# Minibinder swaps against the type VI secretion system tube protein Hcp

Target, Hcp: MQHAFLSIDTIKGESHDDKHTDWVEIKSFSQDLLQPRSATASTAGGQSAARVNLSPIEIVKSIDLSTTALNQACANGTTFPKARIEFMRADKDGNAINYYLVELMNVLVHRVTTTVDEDGMPQEVVQLSFGAIKWTYNQQKPEGGVGGKAVAQWSATKNIPNYTV

Starting minibinder: SMSLEEIKAQIAFLREQLQILDQFLAAAEAEEEDEDNDFEIQFLKFFKSVVEAMLEYFKQQAEEEEEQQ

Predicted starting complex, target first:
Amino acid sequence: MQHAFLSIDTIKGESHDDKHTDWVEIKSFSQDLLQPRSATASTAGGQSAARVNLSPIEIVKSIDLSTTALNQACANGTTFPKARIEFMRADKDGNAINYYLVELMNVLVHRVTTTVDEDGMPQEVVQLSFGAIKWTYNQQKPEGGVGGKAVAQWSATKNIPNYTV
Amino acid sequence: SMSLEEIKAQIAFLREQLQILDQFLAAAEAEEEDEDNDFEIQFLKFFKSVVEAMLEYFKQQAEEEEEQQ
């Protein structure tokens, strides 16, 4: 099972994980890259240059303490300075390590949808839009420890490869 | 706005990240399958596609800047 946790400033969830106390536990995470532009074609709407088009981040979570705060933020159009999503796995010694990290700036709760999962339990689908995003992957060596790291950044507001707004 | 020199530096950086991601993806695909590894491969593939899109964007920007001289 995936062990993933979301932190948005001031919003509290119900995580009891010792490294993520009061974070929001998430059941799934997705993000789409909207179709890459052809080098020879303009996009609709008169834009001439290719663009990097990232969807809002979509998470699925159980109903928890964060639900009313997220609903209110969506209704108010509140933006949050930062959010952080940490994906954890066990290393060879059973210790939790962060292997994938997503950091966001200028976060808007774009949409909240209440649904019911396959077991009939209520759950919440939350879409987060953002002004900037940073992805970090930390490779775990077979013998333990961090082997390497890959990083990418994008400013959706400025259309440049920087983590800035 | 970025200068042509800055655009070319971004292209070089992104090519290096793409090589690193290819190595990570090959390593992850060589491991035994389980739910954590499958999820990791999914994220690496997405991450690679973003870097490829950024690279294509900057290649186009470099061509446009060179045409304007």

Every structure and effect described here comes from computational prediction, and binding has not been measured.

## The Trp154 and Phe87 regions of the target

With p.Met54Glu + p.Phe58His, predicted binding is weaker, and the starting design remains the reference. In that design, Met54 and Phe58 of helix 2 both rest on target Trp154, and Phe58 also reaches target Pro161. The mutant cannot be placed reliably on Hcp. Putting a charge and a polar ring against this nonpolar surface is a plausible cause, though the two effects cannot be separated.

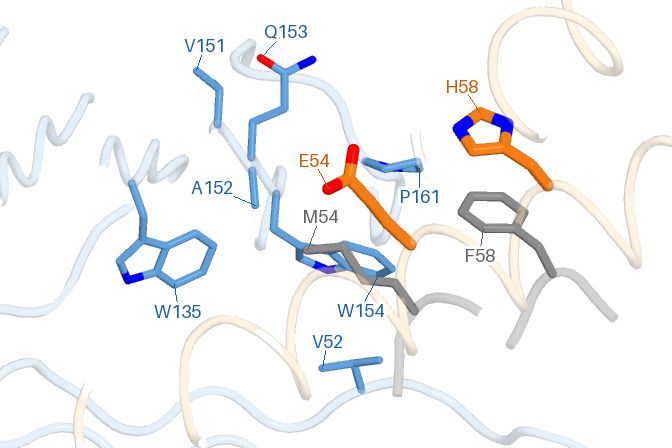
p.Met54Glu + p.Phe58His near target Trp154 and Pro161, with old side chains in gray, new ones in orange and target residues in blue. In every panel, a dashed line is a polar contact in that particular model; the text follows the consensus of the predictions, so the two can differ.

The mutant p.Gln10Leu + p.Leu44Phe is expected to be a much weaker binder. In the reference, Gln10 of helix 1 lies against target Pro161, and Leu44 of helix 2 against target Tyr137. No dependable complex emerges after the swaps. A rigid phenyl ring may fit poorly beside that tyrosine, but either swap could be responsible.

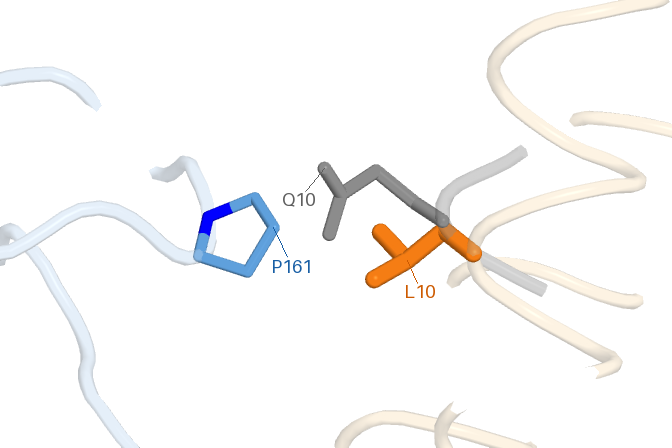
p.Gln10Leu beside target Pro161.

Predicted binding is improved by p.Phe39Arg + p.Val50Ala, and this mutant becomes the reference. Near the start of helix 2, Phe39 touches target Gln2 and Phe87, whereas arginine lies along target His3. Binder Ala50 keeps the valine's contact with target Trp135. Elsewhere, binder Phe43 gains target Tyr99, and binder Tyr57 loses target Ala50. Arginine may suit a partly exposed edge, and alanine may let the helix sit closer, but neither is tested alone.

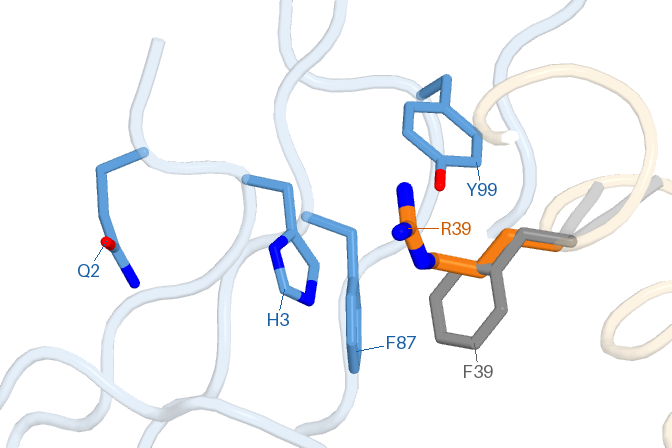
p.Phe39Arg with target Gln2, His3, Phe87 and Tyr99.

After p.Lys8Arg, predicted binding is essentially unchanged, so the reference stays. Neither side chain at this helix 1 position makes lasting contact with Hcp, and the positive charge is conserved.

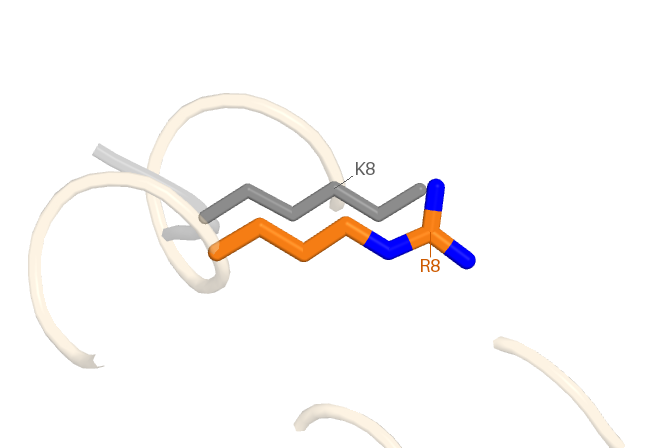
p.Lys8Arg, with no target residue near enough to draw.

## The target's aromatic strands and C-terminal loop

Predicted binding is much weaker for p.Leu21Trp + p.Ala27Leu + p.Phe43Leu. On the reference's helix 1, Leu21 meets target Ala150 and Ala27 grazes target Gln139. On helix 2, Phe43 sits among target Phe29, Phe87, Tyr99 and Tyr100. The mutant's placement is uncertain. Added bulk on helix 1 could crowd the target's strands, although the swap at 43 may also contribute.

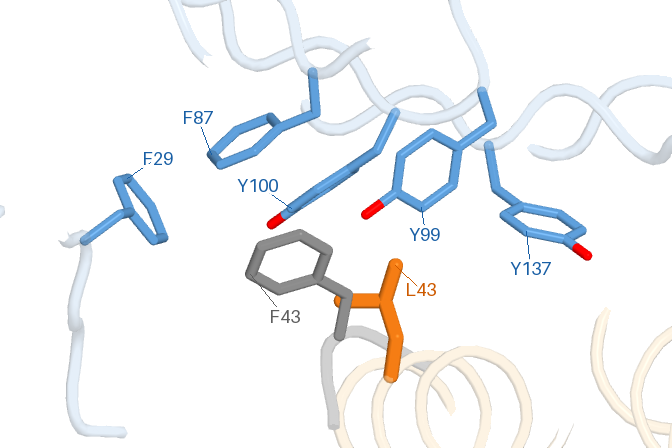
p.Phe43Leu among target Phe29, Phe87, Tyr99, Tyr100 and Tyr137.

The mutant p.Phe43Asn + p.Phe58Val + p.Glu67Ala is expected to be a much stronger binder and takes over as the reference. Asn43 gives up target Phe29 and Phe87, stays against Tyr100 and forms a hydrogen bond with Tyr99. Val58 leaves target Trp154 but keeps Pro161, while binder position 67 has no lasting contact in either form. Binder Met2 now reaches target Pro161, and binder Tyr57 reaches target Asn159.

Tyrosine offers a polar hydroxyl as well as a ring, so an aromatic patch can accommodate a small amide. That may be part of the gain, but the credit belongs to the swaps as a set.

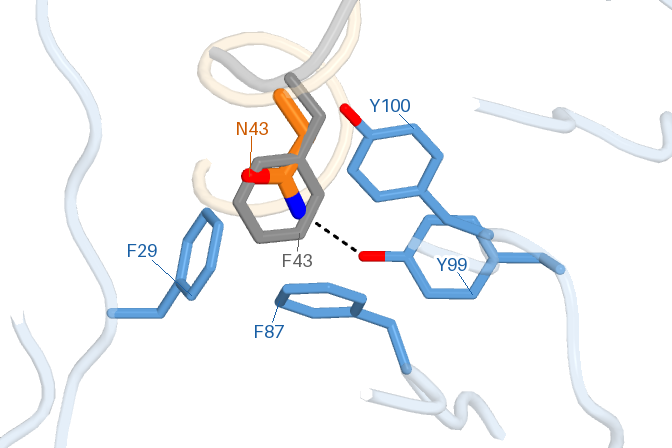
p.Phe43Asn with target Phe29, Phe87, Tyr99 and Tyr100.

Predicted binding is about the same with p.Tyr57Ala, which is not kept. Tyr57, late in helix 2, touches target Ala50, Val52, Trp154 and Asn159 and hydrogen-bonds to the Asn159 backbone. Alanine retains only target Ala50. Binder Gln61 picks up a hydrogen bond to the same backbone, which may explain why such a large side chain can be spared.

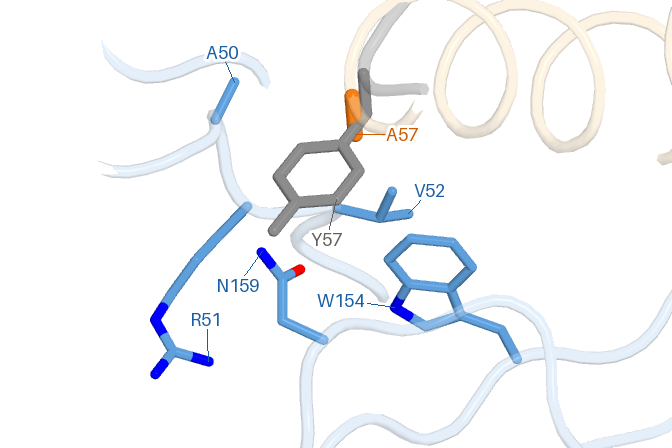
p.Tyr57Ala near target Ala50, Val52, Trp154 and Asn159.

With p.Phe24Trp + p.Asp36Tyr, predicted binding is sharply reduced. In the reference, Phe24 of helix 1 covers target Tyr137, Gln139, Gly148 and Lys149, while Asp36 only brushes target Ala90 from the start of helix 2. The mutant has no well-defined position on Hcp. The larger indole might not fit the phenylalanine's site, or losing aspartate might unsettle the start of the helix.

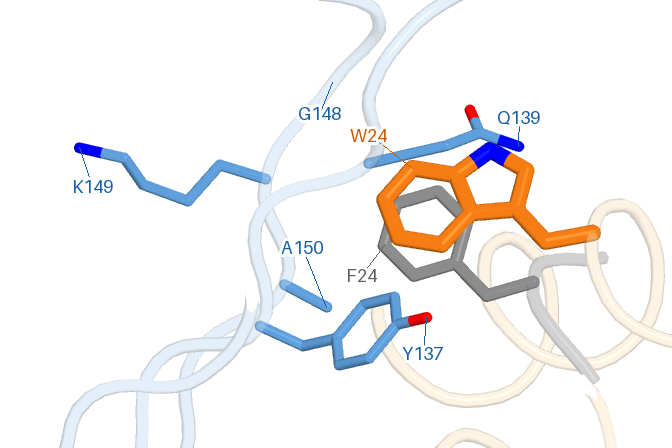
p.Phe24Trp against target Tyr137, Gln139, Gly148, Lys149 and Ala150.

## Helix 2 along target Leu33 and Trp135

The pair p.Ser49Met + p.Gln60Val leaves predicted binding roughly unchanged and is not carried forward. Methionine turns the serine's marginal contact with target Leu33 into a nonpolar one, and binder Phe46 gains target Leu54. Valine loses the glutamine's contact with target Ala49 and its hydrogen bond to the backbone of target Ala50. A gain may offset a loss here, or both may matter little.

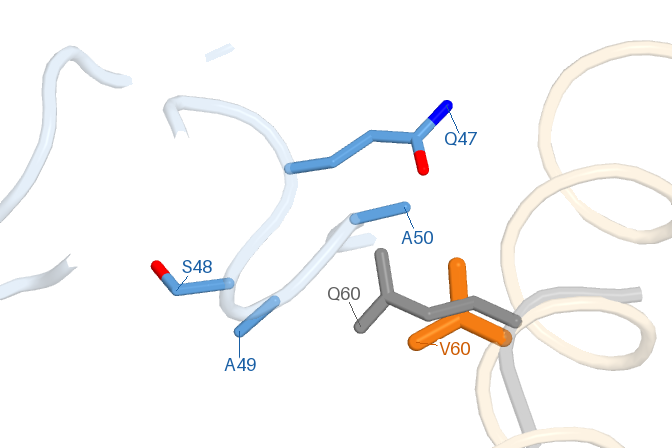
p.Gln60Val beside target Gln47, Ser48, Ala49 and Ala50.

On its own, p.Ala50Ile makes predicted binding much weaker. Isoleucine keeps target Trp135 and adds target Leu54, yet contacts disappear earlier in the helix: binder Arg39 loses target His3, binder Glu40 loses target Tyr99, and binder Phe46 loses target Leu33. This suggests that the larger side chain props the helix away from Hcp. An added hydrophobic contact can cost more than it brings.

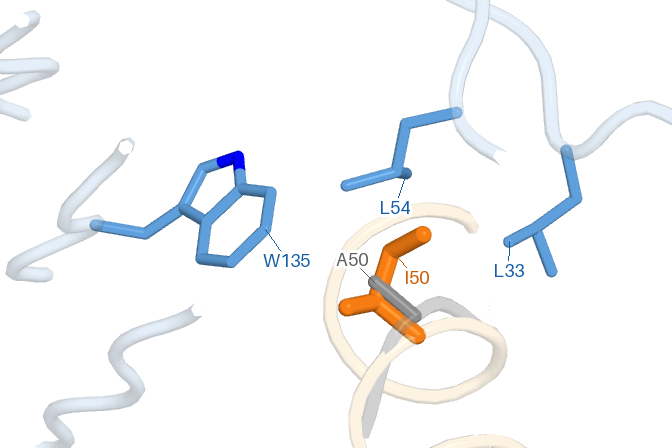
p.Ala50Ile with target Leu33, Leu54 and Trp135.

A much weaker binder is also expected from p.Leu21Val + p.Ala53Ile. The shorter Val21 no longer reaches target Ala150. Ile53 keeps the alanine's contact with target Leu33, adds target Gln35 and Val52, and bonds through its backbone to Gln35. Binder Tyr57 gains a hydrogen bond to target Asn159, but binder Phe47 loses target Tyr137 and binder Gln60 loses its bond to target Ala50. Together the swaps may shift how the helices sit.

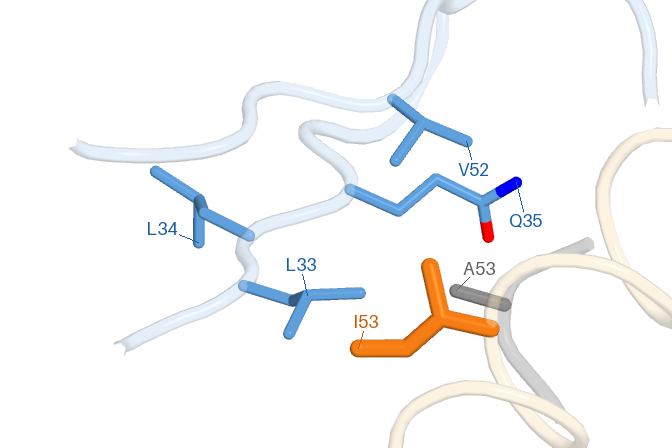
p.Ala53Ile near target Leu33, Leu34, Gln35 and Val52.

For p.Met2Trp + p.Leu44Ile + p.Phe47Ser, predicted binding is greatly reduced. In the reference, Met2 in the N-terminal loop touches target Pro161, and Leu44 touches target Tyr137. Phe47, in the middle of helix 2, spans target Trp135, Tyr137, Ala150, Val151 and Ala152. No reliable bound arrangement is found for the mutant. Serine cannot fill that hydrophobic site, making it the likeliest cause, though it is not isolated.

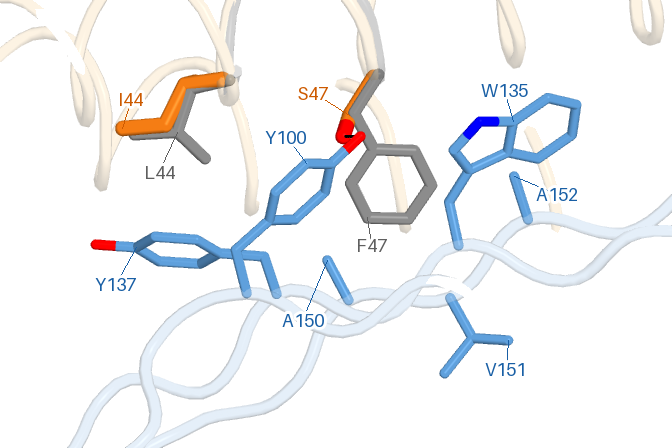
p.Phe47Ser + p.Leu44Ile with target Tyr100, Trp135, Tyr137 and Ala150 to Ala152.

Predicted binding holds about level with p.Glu56Asp, and the reference is retained. Both acids only skim target Ala50 from helix 2, so shortening the side chain has little to disturb.

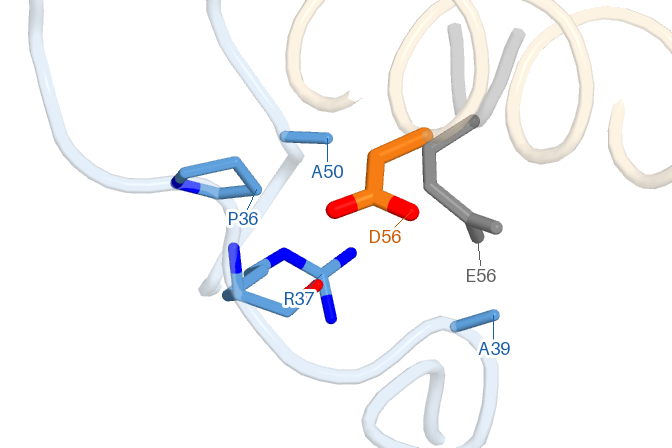
p.Glu56Asp near target Pro36, Arg37, Ala39 and Ala50.

## The face from target Tyr99 to Trp154, and helix 1

With p.Gln10Trp + p.Asn43His + p.Ala50Val, predicted binding is effectively unchanged, and the swaps are not adopted. Trp10 keeps target Pro161 and adds Asn162. His43 loses the asparagine's hydrogen bond but touches target Phe29, Phe87, Tyr99 and Tyr100. Val50 adds target Leu54 to Trp135, while binder Phe46 loses Trp135. The bond to Tyr99 therefore seems replaceable, and valine tolerable at 50, at least in this combination.

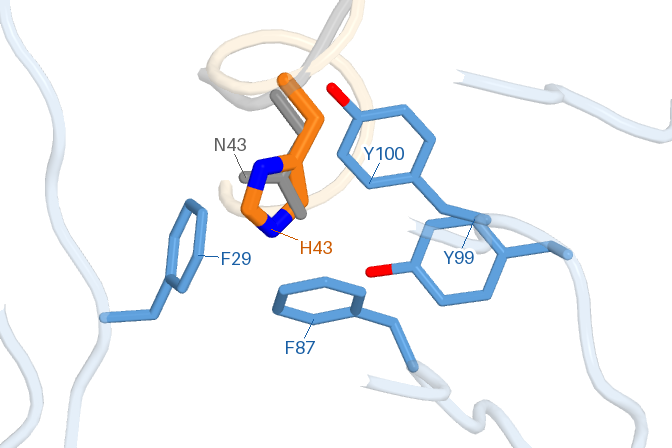
p.Asn43His among target Phe29, Phe87, Tyr99 and Tyr100.

The mutant p.Arg39Lys + p.Asn43Asp + p.Ala50Met is expected to be a far weaker binder. In the reference, these binder positions meet target His3, the Tyr99 and Tyr100 pair, and Trp135, respectively. The mutant's docking is too uncertain to read new contacts from. Aspartate brings a charge into an aromatic patch, and methionine adds bulk where isoleucine is poorly tolerated, so either could account for the loss.

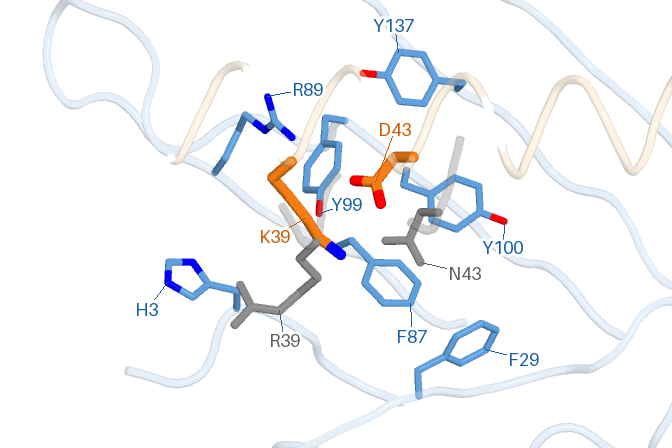
p.Asn43Asp + p.Arg39Lys near target His3, Phe87, Arg89, Tyr99 and Tyr100.

Predicted binding is much weaker with p.Phe47Tyr + p.Met54Glu, and again no trustworthy complex is obtained. In the reference, Phe47 fills the site by target Trp135 and Tyr137, and Met54 touches target Val52, Trp135 and Trp154. Both swaps put polar groups into largely nonpolar surroundings, where shedding water is probably costly. Both mutants carrying Glu54 fare poorly, although each includes a second swap.

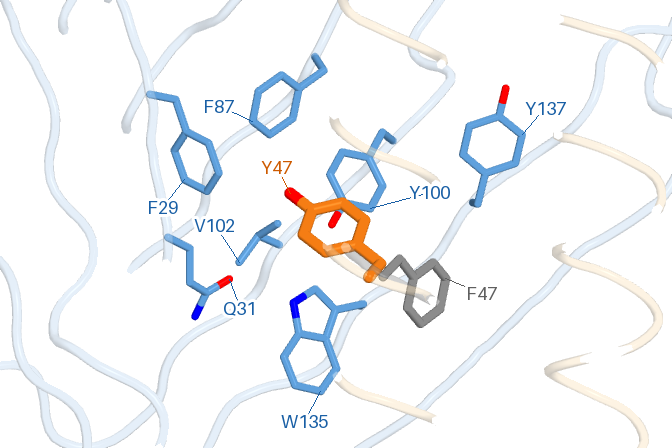
p.Phe47Tyr, overlaid on the reference's pose, with target Phe29, Gln31, Tyr100, Trp135 and Tyr137.

With p.Met54Ile, predicted binding is stronger, and the mutant becomes the reference. Isoleucine meets the same target residues as methionine: Val52, Trp135 and Trp154. The contacts alone therefore do not explain the gain. A branched, less flexible hydrophobic side chain may fit more snugly or give up less freedom on binding.

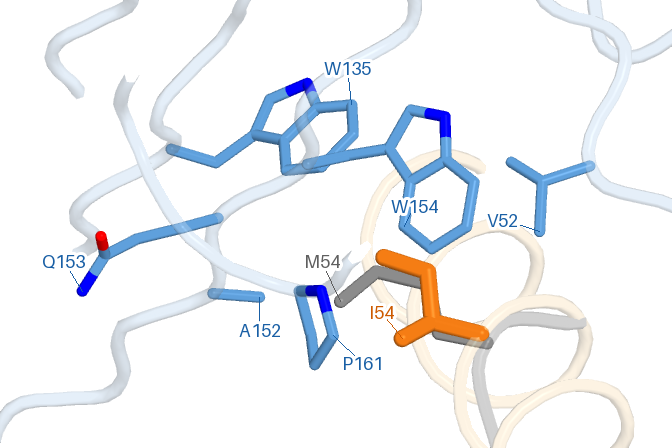
p.Met54Ile with target Val52, Trp135, Ala152, Trp154 and Pro161.

The swap p.Gln23Asn leaves predicted binding much as it is and is not kept. Neither amide at this helix 1 position engages Hcp consistently.

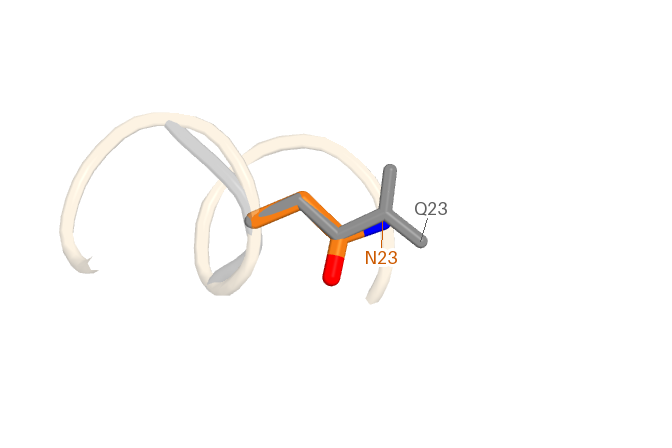
p.Gln23Asn, with no target residue within drawing range.

## What Hcp asks of a binder

The best design overall carries p.Phe39Arg + p.Phe43Asn + p.Val50Ala + p.Met54Ile + p.Phe58Val + p.Glu67Ala. Its interface is modelled with confidence, and its predicted binding is much stronger than that of the starting design.

Final minibinder: SMSLEEIKAQIAFLREQLQILDQFLAAAEAEEEDEDNDREIQNLKFFKSAVEAILEYVKQQAEEEEAQQ

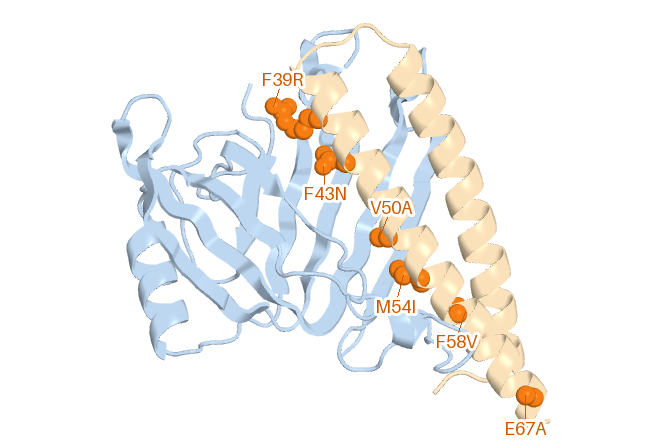
The whole final complex, with Hcp in pale blue, the binder in pale orange and the side chains that differ from the start as orange spheres.

The predictions favor a hydrophobic face on helix 2, centered on target Trp135. Binder Phe47 lies between target Tyr100, Trp135, Tyr137 and the Ala150 to Ala152 strand, with binder Phe46 reaching target Leu33 and binder Leu44 against target Tyr137. Binder position 54 does best with isoleucine against target Val52, Trp135 and Trp154. Position 50 favors a small side chain: alanine, with valine tolerated. Binder Ala53 and Val58 continue the face toward target Leu33 and Pro161. From helix 1, Leu21 and Phe24 cover the target's Gly148 to Ala150 stretch.

Polar contacts border this core. Binder Glu31 and Glu40 form salt bridges with target Arg89, and binder Gln17 bonds to the backbone of target Val151, though no swap tests these. The best design has Arg39 beside target His3 and Asn43 bonded to target Tyr99, with histidine a possible alternative at 43. Conservative swaps at binder positions 8, 23 and 56 matter little, and Tyr57 can be trimmed.

The clearest thing to avoid is isoleucine at binder position 50, and probably anything of similar bulk. On the evidence of combined swaps, the predictions also disfavor acids at 43 or 54, polar replacements for Phe47, and resizing Leu21, Phe24 or Ala53. Throughout, they favor side chains that let the helices stay seated over those that merely add contacts.